Scientist: A tryptophan sits on a helix in this site, with prolines and acidic side chains nearby. The target is a YgjP-like metallopeptidase domain-containing protein from Lachnospiraceae.

Its sequence is: MGTEYAYDADGTVLPLGDGTIRLNRIRTRDESHIRVYRKRDGRGDECLCVASGITGSPKAYRKAVTGWLREYARGKLTEKVSVFSAQMQVDVNRIAIKEQKTRWASCSAKGNLNFNWKLVLMPECIQDYVVVHELAHRKQMNHSKAFWREVEHVLPDYRERNAWLLEHERDFLNY

The starting minibinder, 63 residues forming two helices and a tail, is: MSLQRQRRALAAEMSSLLRRIARASSPEEREALREEFRRVFRAFMEVHREIPREYGGGRRRRR

Here is the predicted structure of the unmutated complex.
Amino acid sequence: MGTEYAYDADGTVLPLGDGTIRLNRIRTRDESHIRVYRKRDGRGDECLCVASGITGSPKAYRKAVTGWLREYARGKLTEKVSVFSAQMQVDVNRIAIKEQKTRWASCSAKGNLNFNWKLVLMPECIQDYVVVHELAHRKQMNHSKAFWREVEHVLPDYRERNAWLLEHERDFLNY
Amino acid sequence: MSLQRQRRALAAEMSSLLRRIARASSPEEREALREEFRRVFRAFMEVHREIPREYGGGRRRRR
Repeated sequence: MGTEYAYDADGTVLPLGDGTIRLNRIRTRDESHIRVYRKRDGRGDECLCVASGITGSPKAYRKAVTGWLREYARGKLTEKVSVFSAQMQVDVNRIAIKEQKTRWASCSAKGNLNFNWKLVLMPECIQDYVVVHELAHRKQMNHSKAFWREVEHVLPDYRERNAWLLEHERDFLNY
Repeated sequence: MSLQRQRRALAAEMSSLLRRIARASSPEEREALREEFRRVFRAFMEVHREIPREYGGGRRRRR
């Protein structure tokens, strides 16, 4: 057994893109479900409200919160794919959100994109890089010079983003 | 300033530096900006790692 992030702890703070989001546990009369929704508090800070009755295991809270995060990731990454695929003039077949530990993203020859939802915990500029990297596979399947020219055309600074990701990706795996 | 606000400020600085690197007019300017970007992202990661320690809810150790 290993270290596990405490999704059931009130006030815990998660990274989310360029910012953070704070878990705010709310007690309700509904003992059957854990509801998760985002709101802004009175100070303008982002909160992820986790509303439940008295019951619920740490695993149930993890499932509820990560369920919300996966749907958030689907929306966020779909938007980025829409923007960059139009810019790069490539087609995409489908987008899937995964919790694979071995890679952040993949692109099949048919244009099926897979993203690890934990990608949305990283800064926006790193998320953009990963999306552009996968979309470049629509033009070049191998990591050839031609592949990197496609990436560089969109992100002239891609080397800095790639270096950041390689150096720090492990800090985002155990969420 | 809170760690969360520091994180956001550093992320904004990273984005600004990346835009400046892309528009740099000389190799010397570009390399200086890359050095600054590397310093800022190290600071960002230091803050990032401290947030779970400061605000609770970090990784739980097994018993």

How do they meet?

Colleague: All structures and outcomes here are computed, and none is measured. That tryptophan, target W164, lies against F41 and M45 of the binder's second helix. From the first helix, R7 hydrogen-bonds to the target backbone at G17, G19 and L121. Each mutant is compared with the template, the best design so far, and every substitution is in the binder.

Scientist: What does A11L+R34K do? A11 rests against target D18, and R34 forms a salt bridge with target E160.

Colleague: It is predicted to bind far worse, with no reliable placement on the target. Leucine may crowd D18, or lysine may replace arginine poorly, but the effects cannot be separated.

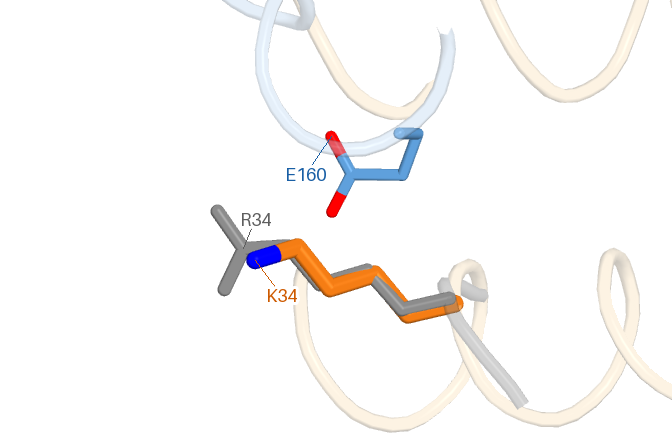
R34K is overlaid on the template's pose near target E160, with the old side chain gray, the new one orange and the target blue. Only one of the repeated predictions is pictured each time, with dashes for its possible hydrogen bonds; some don't hold up in repeat predictions, and the text doesn't count them.

Scientist: And R60E+R62L? These tail arginines only graze target E4 and G2, respectively.

Colleague: The pair is predicted to be neutral, so the template stays. Neither new residue holds a contact, suggesting that these side chains contribute little.

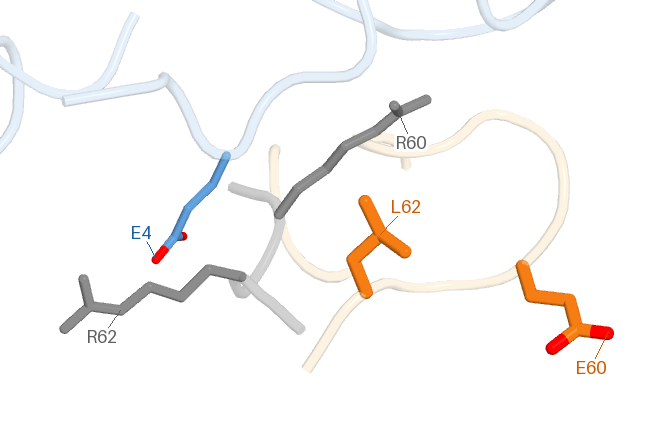
R60E+R62L is shown with target E4.

Scientist: What about R59P+R60G? R59 lies against target N174, while R60 has that glancing contact with E4.

Colleague: The modelled interaction gets weaker. Neither replacement engages the target steadily. Losing the N174 contact may matter, as may the way proline and glycine alter the tail's backbone.

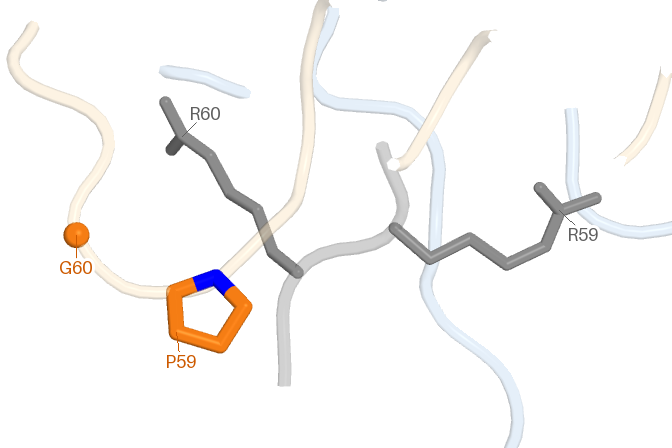
R59P+R60G is shown with the old binder overlaid on the new pose.

Scientist: How does Q4P+P52N fare? Q4, early in the first helix, brushes target T20, and P52, late in the second, brushes target Y175.

Colleague: It is predicted to bind better and becomes the template. P4 settles against T20, and N52 lightly touches target Y5 and Y175. Elsewhere, binder R5 gains a salt bridge to target D45, and the backbones of binder Y55 and G57 gain hydrogen bonds to target V13 and Y5. Proline generally suits a helix's start better than its later turns, so either substitution could help.

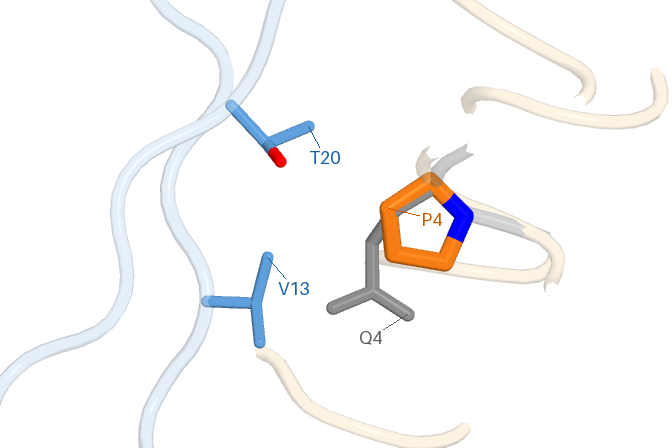
Q4P is shown with target V13 and T20.

Scientist: What happens with F41L+I51S in the second helix? F41 now contacts target P123, I126 and W164, and I51 contacts target V13.

Colleague: This mutant is far less likely to bind, by the model. L41 meets target W164 and H168, while S51 hardly reaches V13. Binder N52 gains a hydrogen bond to Y175, but the R5 salt bridge goes, and binder M14 and M45 lose target P123 and F172, respectively. Removing the hydrophobic cover from V13 may contribute, though neither substitution is isolated.

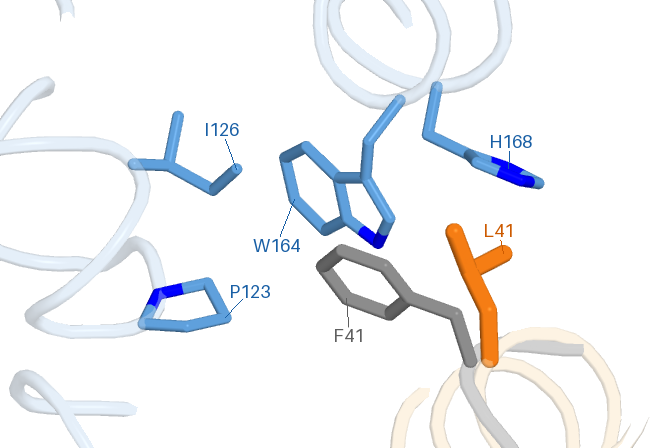
F41L is shown among target P123, I126, W164 and H168.

Scientist: And R5S+G58Q? R5 pairs with target D45, and G58 in the tail skims target Y5.

Colleague: The modelled interaction gets much weaker, and the binder's position becomes uncertain. Serine cannot supply the positive charge, and glutamine may restrict a bend that glycine allows.

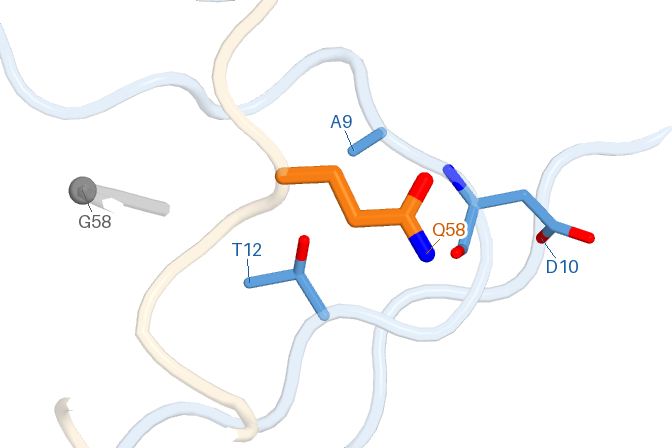
G58Q is overlaid on the template's pose near target A9, D10 and T12.

Scientist: What of L18K alone? This first-helix leucine nestles against target C125, D157 and R161.

Colleague: It is predicted to be strongly deleterious, leaving no dependable bound arrangement. Despite the nearby aspartate, this spot probably needs nonpolar packing, and lysine would bring a positive charge close to R161.

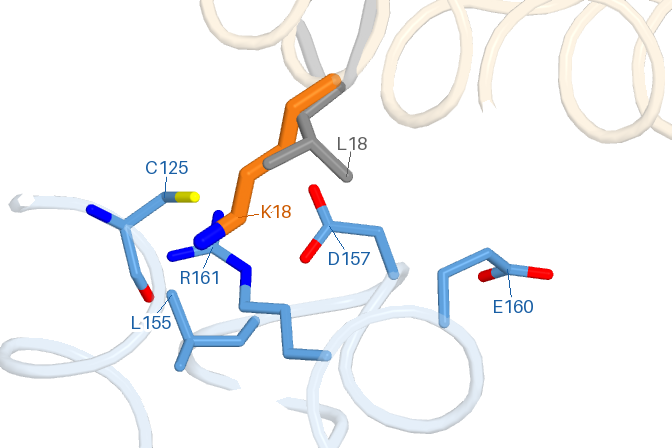
L18K is overlaid on the template's pose among target C125, L155, D157, E160 and R161.

Scientist: How about G57L? This tail glycine hydrogen-bonds through its backbone to target Y5 and A6.

Colleague: Predicted binding is about the same, so the template keeps glycine. Leucine contacts target T3, A6, Y7, T12, L14 and Y175, but binder P4 loses T20 and binder R7 loses its bond to L121. The gains and losses may cancel.

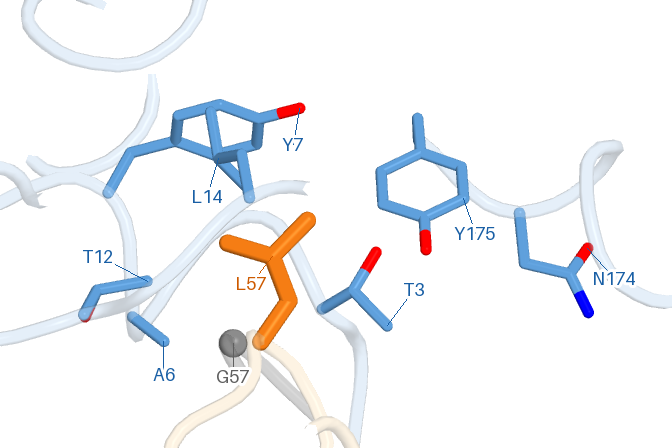
G57L is shown with target T3, A6, Y7, T12, L14, N174 and Y175.

Scientist: And R8N? From the first helix, R8 only brushes target D18 and G19.

Colleague: It is predicted to bind far worse. N8 grazes the same residues plus T20, and binder R38 gains a salt bridge with target E160. These contacts do not explain the drop.

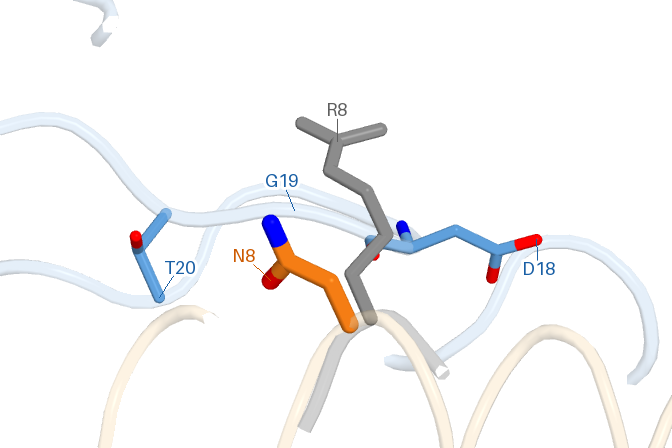
R8N is shown beside target D18, G19 and T20.

Scientist: What does A22G+F37M do? A22 in the first helix touches target P156, and F37 in the second lies against target E160.

Colleague: Binding becomes far less likely, by the model, and no clear docking emerges. Glycine may loosen the helix, or methionine may lack the flat surface the ring provides.

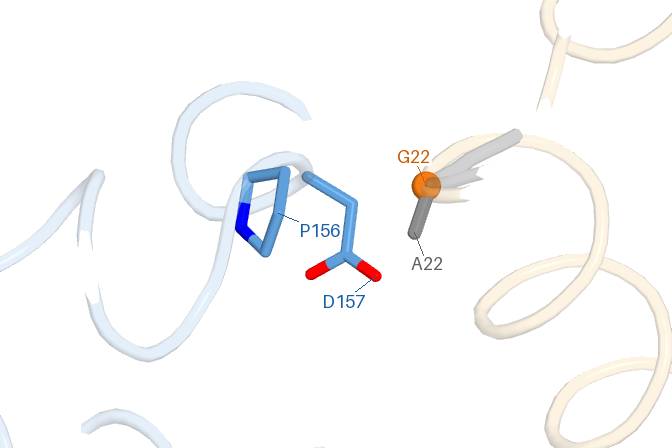
A22G is overlaid on the template's pose near target P156 and D157.

Scientist: And R7N+S15K? R7 rests on target P15 while making its backbone bonds, and S15, along the same helix, skims target D18.

Colleague: The pair is predicted to be strongly deleterious, with no trustworthy pose. Asparagine is probably too short to reproduce arginine's bonds, although lysine could share the blame.

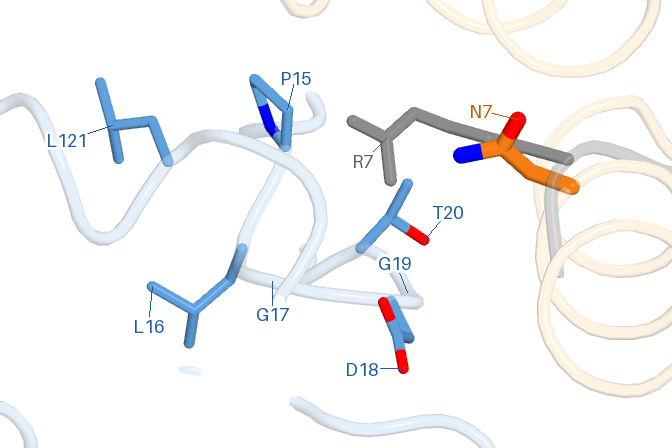
R7N is shown with target P15 through T20 and L121.

Scientist: What about R38S? In the template, this second-helix arginine has no lasting contact with the target.

Colleague: The modelled interaction gets far weaker, and the binder cannot be placed reliably. The template's contacts offer no explanation.

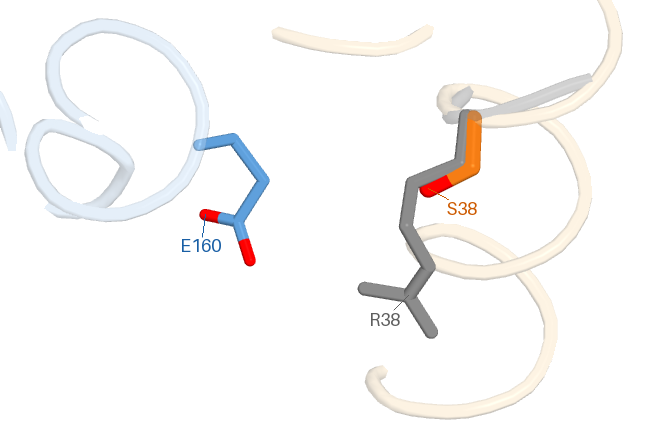
R38S is overlaid on the template's pose near target E160.

Scientist: How does R7Q fare? It replaces the arginine that meets target P15, G17, G19 and L121.

Colleague: It is predicted to bind far worse, without a convincing pose. Here the loss belongs to position 7 alone. Glutamine and asparagine can both donate hydrogen bonds, so the site seems to need arginine's reach and its charged, branching tip.

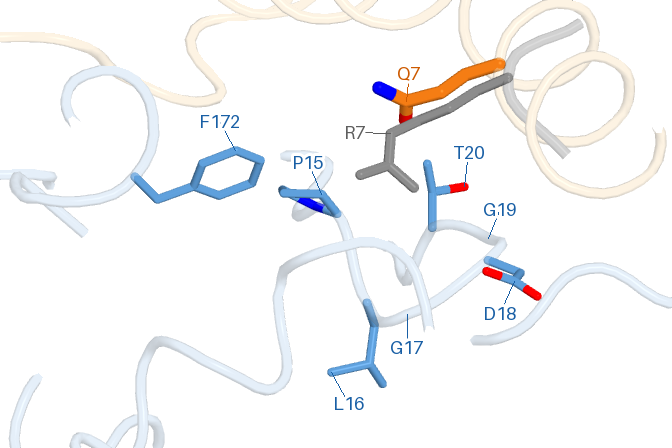
R7Q is shown with target P15 through T20 and F172.

Scientist: And M14W+F44L? These residues, one from each helix, both lean on target P123.

Colleague: This mutant is much less likely to bind, by the model, and its placement is unresolved. Tryptophan may overfill the space, or leucine may leave a gap.

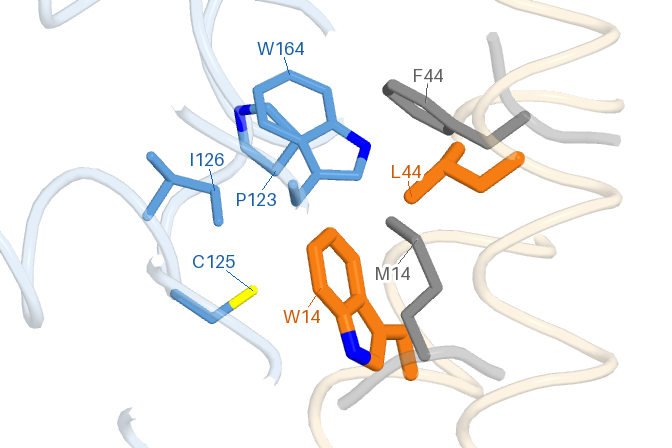
M14W+F44L is shown among target P123, C125, I126 and W164.

Scientist: What happens with R34E+G57N? R34 pairs with target E160, and G57 bonds to target Y5 and A6.

Colleague: The pair is predicted to be highly deleterious, and no reliable complex forms. Repulsion between the new glutamate and E160 is a plausible cause. Position 57 tolerates leucine, but that does not clear asparagine.

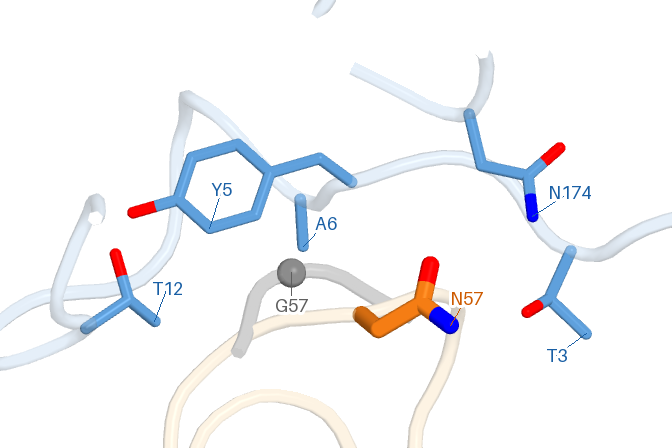
G57N is shown with target T3, Y5, A6, T12 and N174.

Scientist: And F41S? That replaces the ring lying against target P123, I126 and W164.

Colleague: It is predicted to be beneficial and becomes the template. S41 scarcely touches W164, but binder M14, F37 and F44 now all pack against that tryptophan. M14 gives up P123, and binder R49 loses its hydrogen bond to target H168. A small residue may let its neighbors close around W164. The earlier leucine may have been too large for that, or its companion I51S may have caused that loss.

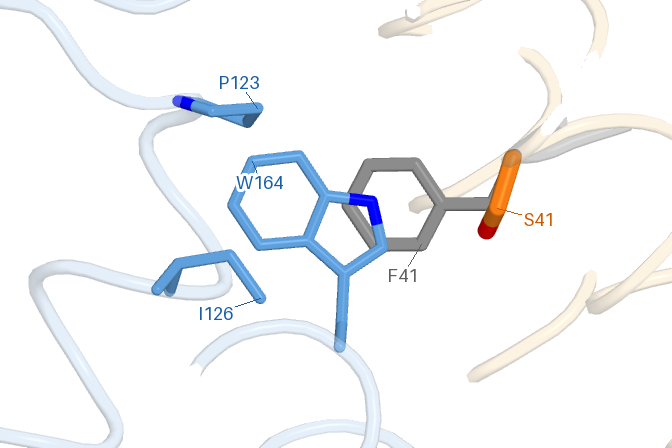
F41S is shown with target P123, I126 and W164.

Scientist: Which design is best overall?

Colleague: The one carrying Q4P+F41S+P52N, which is predicted to bind far better than the start and has a confidently modelled interface.

Its sequence is: MSLPRQRRALAAEMSSLLRRIARASSPEEREALREEFRRVSRAFMEVHREINREYGGGRRRRR

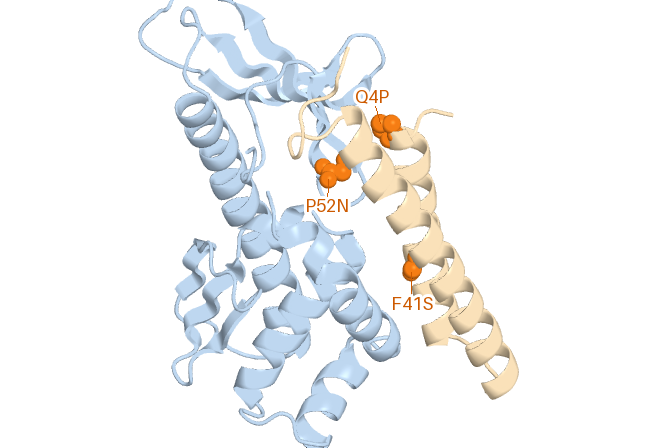
The whole complex shows the target in pale blue and the binder in pale orange, with the Q4P+F41S+P52N side chains as orange spheres.

Scientist: So what does this target want from a binder?

Colleague: The predictions favor arginine at binder position 7 to bond with the target backbone, leucine at 18 against target C125, D157 and R161, and a small serine at 41, with binder M14, F37, F44 and M45 surrounding target W164. Single substitutions also support keeping R8 and R38, for unclear reasons.

Less certainly, since the evidence comes from paired substitutions, they favor arginines at 5 and 34 facing target D45 and E160, a hydrophobic residue at 51 against target V13, alanines at 11 and 22, and proline at 4 together with asparagine at 52. Tail positions 60 and 62 look tolerant. For predicted binding, avoid shortening R7, putting lysine at 18 and, probably, facing target E160 with another acid.